Designing an antibody Fv against a DUF4160 protein

The target is a bacterial DUF4160 domain-containing protein, possibly a single domain of a larger chain. Its binding site joins the N-terminus to several strands, nearby loops and a helix near the C-terminus, mixing charged side chains with nonpolar ones.

Target sequence: MAKVLREQGFRAVVYPNDHRPAHVHVIEAESEAVFDLHCPGGPPALRENYGFSRQDLRKIETILSRQITDICERWRAIHGAA

Starting binder: VH: EVQLVESGGGLVQPGGSLRLSCATSGYTSNIIYTHWVRQAPGKGLEWVASIDTISGETNYNQRFKGRFTISLDKSKRTAYLQMNSLRAEDTAVYYCASQDADGNSYWGQGTLVTVSS VL: DIQMTQSPSSLSASVGDRVTITCRASQSINLPRFKLLHWYQQKPGKAPKVLISYADKLRSGVPSRFSGSGSGTDFTLTISSLQPEDFATYYCQHDDDELWTFGQGTKVEIK

Predicted complex (target, then binder):
């Protein structure tokens, strides 16, 4: 597992053996959501939600959007061919 | 595979300074952190610091913050541990370790630091 | 910060014995799909080596006599039939991404 970011109690990670399309898992306590990144520039889009409120999902989307370039670069560094 | 070689260990007097190096070779495409971990004689493993190989963000065991500094020269594929204000209790073998995204880590052979009068 | 406590600190065993080592975290180290705990083996004069990642995932090249289990705060490393090359010190480790915490270690010695 590889951390992509931690902010406002959320942890965004890439799981082992994740494949295209580029995405991250956002975790807080028992809740998880999956966002498609749409690299290189986003916008991030919710794919699945397990337990986050609408308010939390808006916070997560804002966090991911603000950092999308860095997140996409990290995805490529982890899964890229070079 | 990833290979790591530590260097720069040796004998130093209390209050002295020393810089350790960790040269990395081989395939590093999945390496996300480099860590320093130490082991005092007859003791267990103690995490010292880490650096994010992409962003350069650093993190420290609070026991060492202010005395030890981790850094990375990406062009030389070499991490460093600058150790200042050394004490006898800092005597240990110092390992560097590369952490991949799959839950594995790759370790060097270690370099001995002895802090003694 | 999370504390990792291993038990026992040392044990003596014979070739062929079943060996069990426990590790307790001061608070839960679970994620929904991963337990953030790894097991390491260290032989005298050598660097540590990862045996098991994420509590129960055996690393490539590690003999199948090694297994891990547990969840939340309580984790176990088991060696089903101890071999001569298994006499070593074993560490559990919490992997919180950029932050690592090791247990104090368990030395497994020949009886």
């Amino acid at each position: 597992m590889a951390k992509v970011l931690r902010e406002q109690g959320f942890r965004a990670v890439v799981y082992p053996n994740d494949h295209r399309p580029a995405h991250v898992h956002v975790i807080e306590a028992e809740s998880e959501a999956v966002f498609d990144l749409h690299c290189p520039g986003g916008p991030p889009a919710l794919r699945e939600n397990y337990g986050f409120s609408r308010q939390d999902l808006r916070k997560i989307e804002t966090i991911l959007s603000r950092q999308i370039t860095d997140i996409c670069e990290r995805w490529r560094a982890i899964h890229g061919a070079a | 595979e990833v290979q790591l070689v530590e260097s720069g260990g040796g004998l130093v007097q209390p209050g002295g300074s020393l810089r350790l190096s960790c040269a990395t070779s081989g395939y590093t495409s999945n390496i996300i952190y480099t860590h320093w971990v130490r082991q005092a004689p007859g003791k267990g493993l103690e995490w010292v610091a880490s650096i994010d190989t992409i962003s350069g963000e650093t993190n420290y065991n609070q026991r060492f913050k202010g005395r030890f500094t981790i850094s990375l020269d990406k062009s030389k594929r070499t991490a460093y541990l600058q150790m200042n204000s050394l004490r006898a209790e800092d005597t240990a073998v110092y390992y560097c370790a590369s952490q991949d995204a799959d839950g594995n880590s790759y370790w060097g052979q270690g370099t001995l630091v002895t802090v003694s009068s | 910060d999370i504390q990792m406590t291993q038990s026992p600190s040392s044990l003596s065993a014979s070739v062929g014995d079943r060996v069990t080592i426990t590790c307790r975290a001061s608070q839960s180290i679970n994620l929904p799909r991963f337990k953030l705990l790894h097991w390491y083996q260290q032989k005298p004069g050598k660097a540590p080596k990862v045996l098991i990642s994420y509590a129960d995932k055996l690393r490539s090249g590690v003999p199948s006599r090694f297994s891990g289990s547990g969840s939340g705060t309580d984790f176990t490393l088991t060696i089903s039939s101890l071999q001569p090359e298994d006499f070593a010190t074993y560490y559990c480790q919490h992997d919180d991404d950029e932050l690592w915490t090791f247990g104090q270690g368990t030395k497994v010695e020949i009886k």

All structures and binding effects described here are computer predictions, not measurements. Binder residues are marked heavy or light, and all others belong to the target. Numbering runs sequentially along each chain rather than by an antibody scheme.

At the start, CDR-L1 lies against target M1, Y15, P16, I27 and E32, while an acidic stretch of CDR-L3 faces target K3, R6 and R11. The heavy chain reaches the N-terminus and the helix bearing R74, A77 and I78. Each variant is made from, and compared with, the best design so far, called the parent.

Is binding gained or reduced with light D97R?

Prediction: Greatly reduced, so the parent stays. In CDR-L3, light D97 rests against target K3 and forms salt bridges with R6 and R11. The variant has no reliable bound model, so its contacts are unknown. A long, positive side chain plausibly meets both crowding and repulsion in this basic patch.

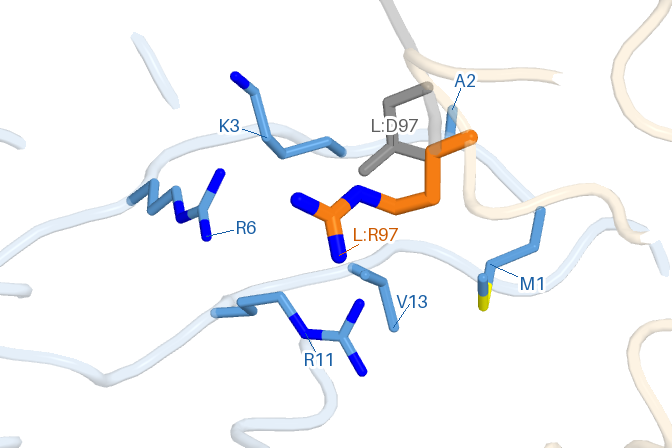
Light D97R near target M1, K3, R6 and R11, with the old side chain gray, the new one orange and target residues blue. Throughout, dashed lines are the polar contacts of just the one model drawn; the discussion ignores those that don't recur across predictions.

How would you characterise the impact of light F34W with light D96Q on the bound state?

Prediction: It is strongly destabilised, and neither replacement is kept. Light F34 lies against target Y15 and P16, while light D96 pairs with R6 and R11. The variant cannot be placed with confidence. Tryptophan adds bulk and glutamine removes a charge, and either or both could be responsible.

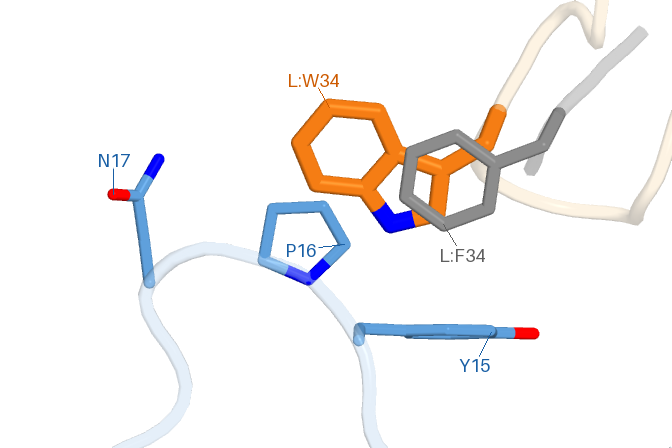
Light F34W beside target Y15, P16 and N17.

Is the light P32T variant worth pursuing for binding?

Prediction: No, it binds worse and is dropped. Proline in CDR-L1 touches target I27 and E32, whereas threonine keeps only I27. Light L31 gains contact with R11, but the backbone of light D96 loses its hydrogen bond to R6. Threonine may hold the loop less snugly against the target.

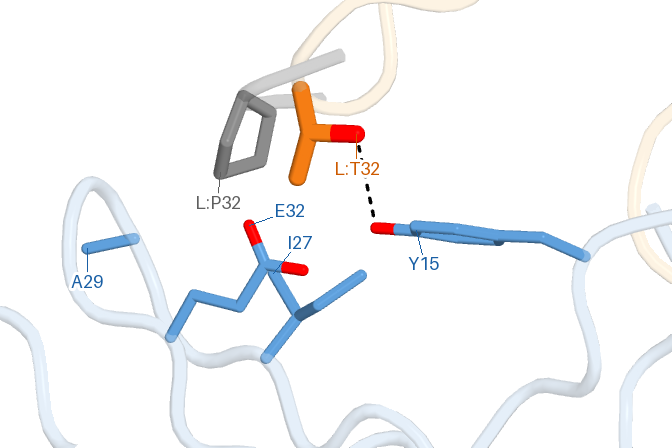
Light P32T among target Y15, I27, A29 and E32.

What would you expect if light L36F were tested against the target?

Prediction: Expect much weaker binding, so leucine stays. Light L36 in CDR-L1 makes nonpolar contact with target M1. No dependable pose emerges with phenylalanine, whose rigid ring may be too large for the space beside the N-terminus.

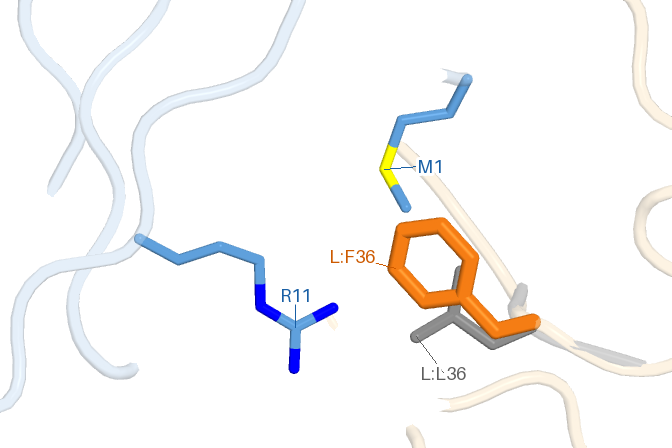
Light L36F near target M1 and R11, with the variant laid onto the parent's pose.

Is light D97A something I'd regret ordering, binding-wise?

Prediction: No, it improves binding and becomes the parent. Alanine gives up the contact with target K3 and the salt bridges to R6 and R11, touching M1 instead as the binder shifts. Heavy Y33 now meets A2 and hydrogen-bonds to the K3 backbone, and heavy I54 moves from R74 to I78. Heavy I32 loses A2, and heavy A101 loses its backbone bond to M1. A small side chain may allow a better overall fit that arginine does not.

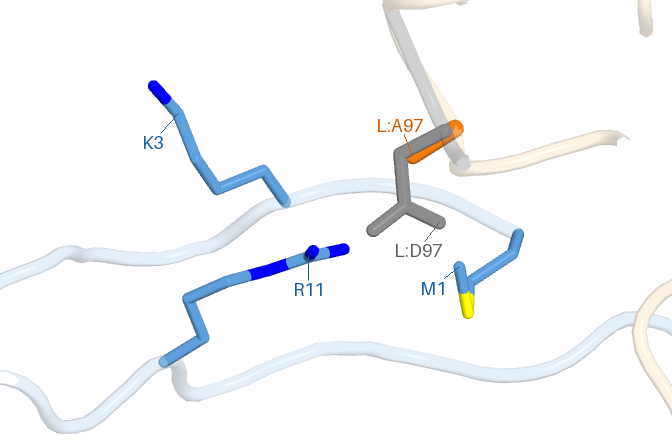
Light D97A near target M1, K3 and R11, with the old binder laid onto the new pose.

What does heavy A101M do to affinity for the target?

Prediction: It leaves affinity about unchanged, and alanine stays. In the shifted pose, heavy A101 in CDR-H3 touches target I78 and shares a backbone hydrogen bond with N17. Methionine keeps both and reaches V14, while heavy I32 regains A2. The added contacts bring no evident benefit.

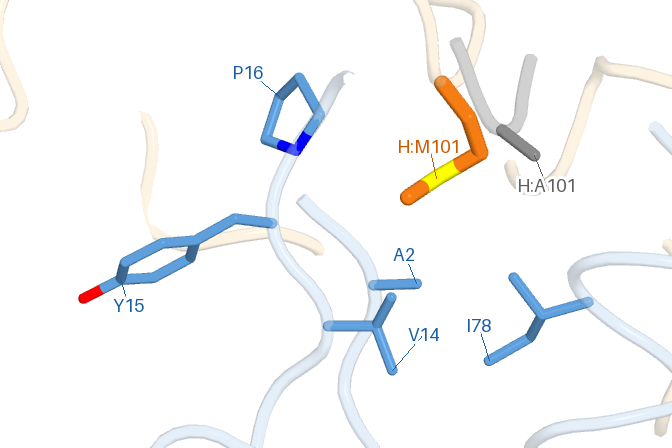
Heavy A101M among target A2, V14, Y15, P16 and I78.

Is binding gained or reduced with heavy S55D and light P32R?

Prediction: Gained, and both enter the parent. Light P32 touches target E32 and Y50. Arginine instead lies along I27 and E32, forms a salt bridge with E32 and hydrogen-bonds to the E30 backbone. Heavy position 55 in CDR-H2 only grazes R74 with either residue. Elsewhere, some packing rearranges and CDR-H3 gains hydrogen bonds to the M1 and N17 backbones. The arginine contacts offer a likely explanation, but this pair does not separate the two contributions.

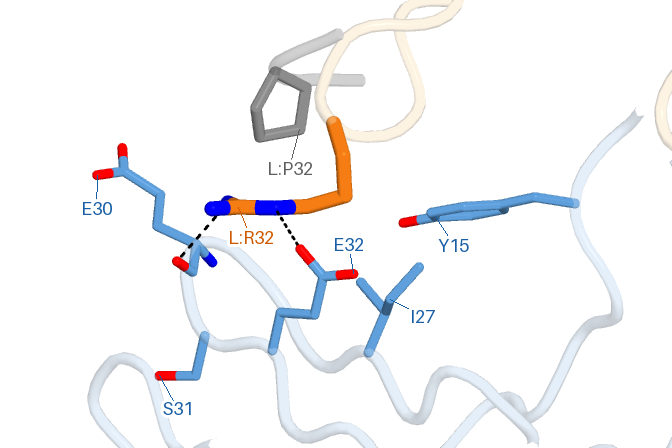
Light P32R near target I27, E30 and E32, with the old binder laid onto the new pose.

How would you characterise the impact of light R32I on the bound state?

Prediction: It is destabilised, so arginine stays. Isoleucine touches target E32 and Y50 but loses the I27 contact, the salt bridge and the bond to E30. A short nonpolar side chain seems a poor match for the oxygen atoms presented here.

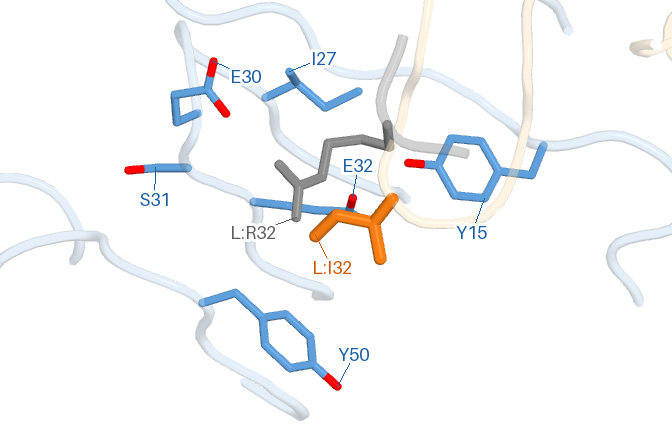
Light R32I near target I27, E30, E32 and Y50.

Is the variant with heavy N30W and light D96Y worth pursuing for binding?

Prediction: No, it binds worse and is set aside. Heavy N30 in CDR-H1 touches target I78 and hydrogen-bonds to its backbone, whereas tryptophan rests on A82. Light Y96 keeps none of aspartate's bonds to R6 and R11. New salt bridges from CDR-H2 to K3 and R6 apparently fail to compensate, and the loss cannot be assigned to either replacement alone.

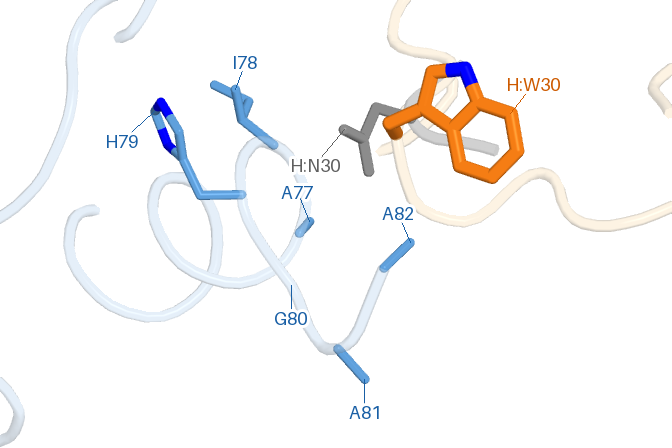
Heavy N30W beside the target stretch from A77 to A82.

What would you expect if light L99M were applied to the binder?

Prediction: Expect roughly unchanged binding, so the parent stands. Light L99 in CDR-L3 only brushes target R6, and methionine finds no lasting contact. Light D96 exchanges its salt bridge to R11 for a backbone hydrogen bond. Light position 99 appears peripheral.

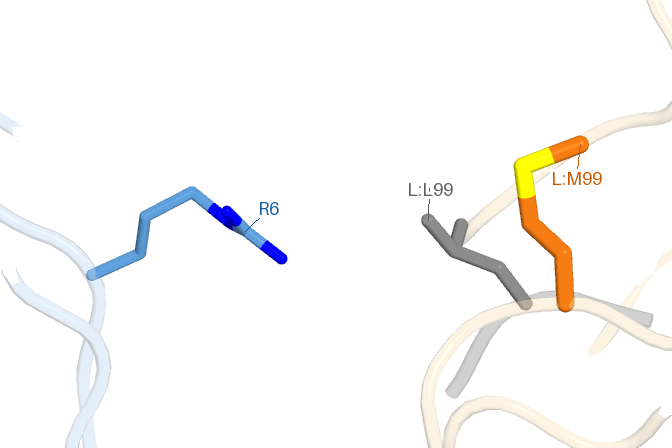
Light L99M beside target R6.

Would I regret ordering heavy N30K with heavy D52G?

Prediction: Probably, as binding gets much worse, and both are discarded. Lysine loses asparagine's hold on target I78, and glycine removes the CDR-H2 salt bridge to R74. Light R32 also slips from I27 and E30 toward Y50. Releasing both holds on the helix may unsettle the wider interface, though their separate costs are unknown.

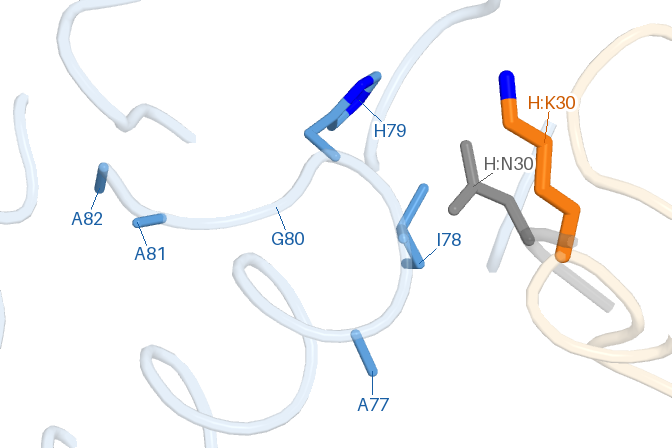
Heavy N30K beside the target stretch from A77 to A82.

What does light R32K do to affinity?

Prediction: It lowers affinity, and arginine remains. Lysine touches target E32 and Y50 and bonds to E32 through its own backbone, but lacks the salt bridge, the E30 bond and the I27 contact. Positive charge alone seems insufficient. Arginine's reach and broad hydrogen-bonding tip probably matter too.

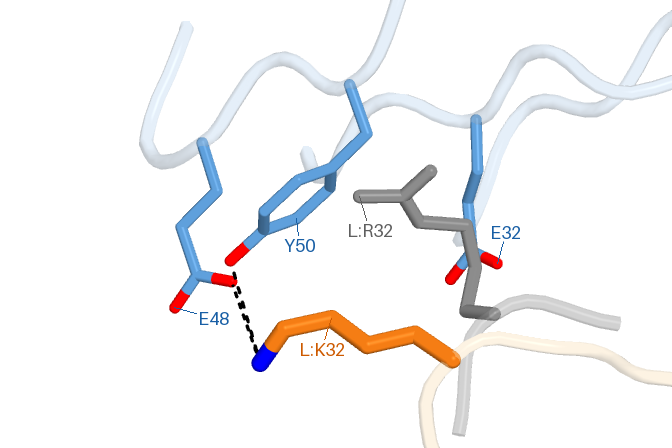
Light R32K near target E32, E48 and Y50, with the old binder laid onto the new pose.

Is binding gained or reduced with light R32D and light D96E?

Prediction: Sharply reduced, and the parent is retained. The original residues form salt bridges with target E32 and with R6 and R11 respectively, but the variant yields no trustworthy pose. Aspartate could repel E32, while glutamate keeps its charge but may be too long. Neither explanation is tested separately.

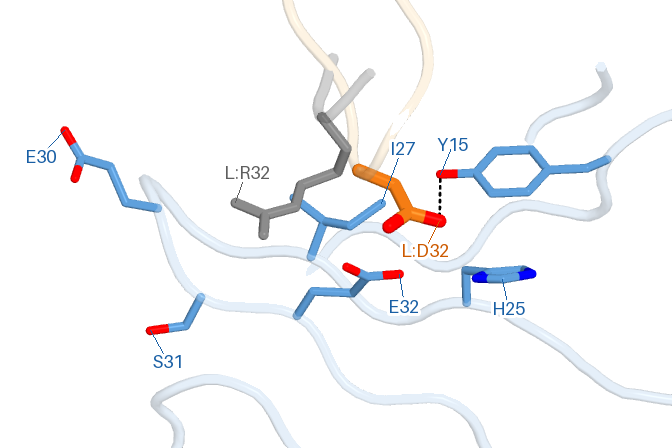
Light R32D near target H25, I27, E30 and E32.

How would you characterise the impact of light D96I on the bound state?

Prediction: It is destabilised, so aspartate stays. Isoleucine merely skims target R11, losing the salt bridges to R6 and R11 and the backbone bond to R6. This single replacement suggests that a negative charge here helps to hold the basic patch.

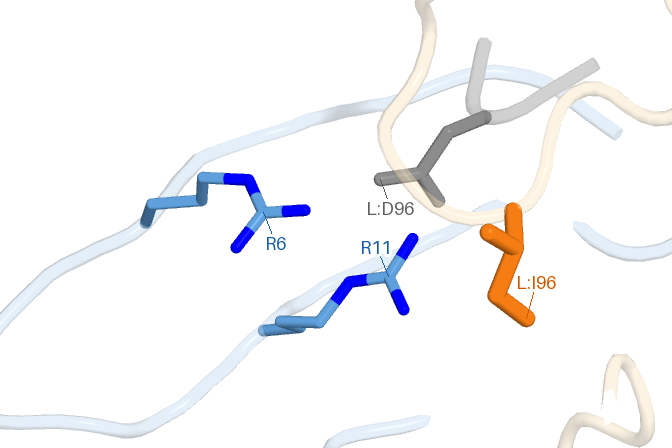
Light D96I beside target R6 and R11.

Is the heavy I32V variant worth pursuing for binding?

Prediction: Yes, it binds better and becomes the parent. Heavy I32 in CDR-H1 touches target A2 and I78, while the smaller valine keeps only A2. The trim may ease crowding, but the contacts alone do not explain the gain.

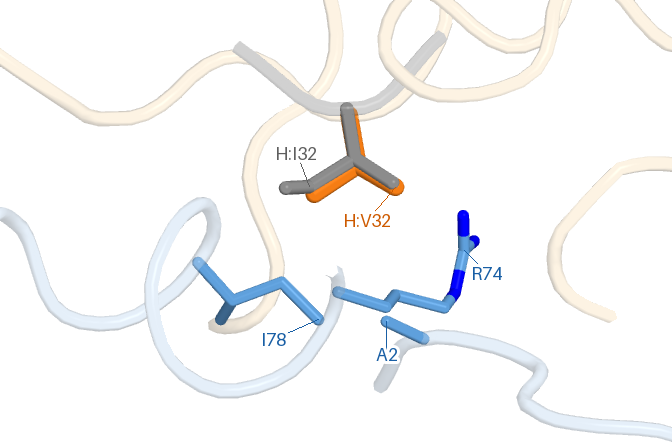
Heavy I32V among target A2, R74 and I78.

The best design carries heavy I32V and S55D with light P32R and D97A, and is predicted to bind far better than the start.

Final binder: VH: EVQLVESGGGLVQPGGSLRLSCATSGYTSNIVYTHWVRQAPGKGLEWVASIDTIDGETNYNQRFKGRFTISLDKSKRTAYLQMNSLRAEDTAVYYCASQDADGNSYWGQGTLVTVSS VL: DIQMTQSPSSLSASVGDRVTITCRASQSINLRRFKLLHWYQQKPGKAPKVLISYADKLRSGVPSRFSGSGSGTDFTLTISSLQPEDFATYYCQHDDAELWTFGQGTKVEIK

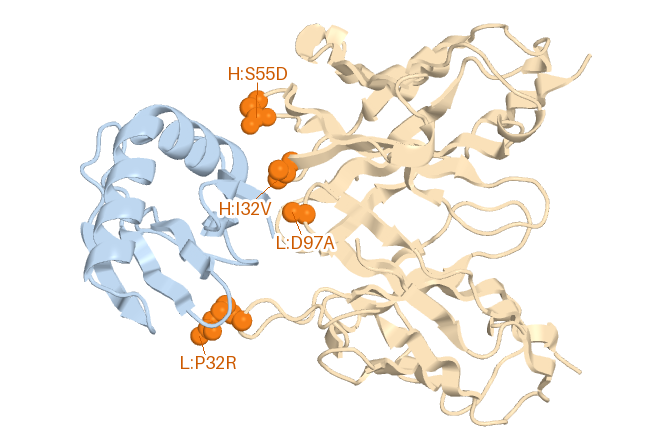
The whole final complex, with the target pale blue, the binder pale orange and side chains that differ from the start as orange spheres.

The predictions favor well-placed opposite charges: arginine at light 32 for target E32 and the E30 backbone, and aspartate at light 96 for R6 and R11, supported by light E98. More acid is not always better, since light 97 prefers alanine to both aspartate and arginine. Light L31, F34 and L36 supply nonpolar packing around target M1, and valine is preferred to isoleucine at heavy 32 beside A2. In the final model, heavy D52 and D55 pair with target R74, while heavy I54 rests against the same helix.

The predictions disfavor phenylalanine at light 36, arginine at light 97, loss of the light 96 charge and even lysine in place of light R32. They also argue against giving up heavy N30 and D52 together, and offer no reward for methionine at heavy 101 or light 99.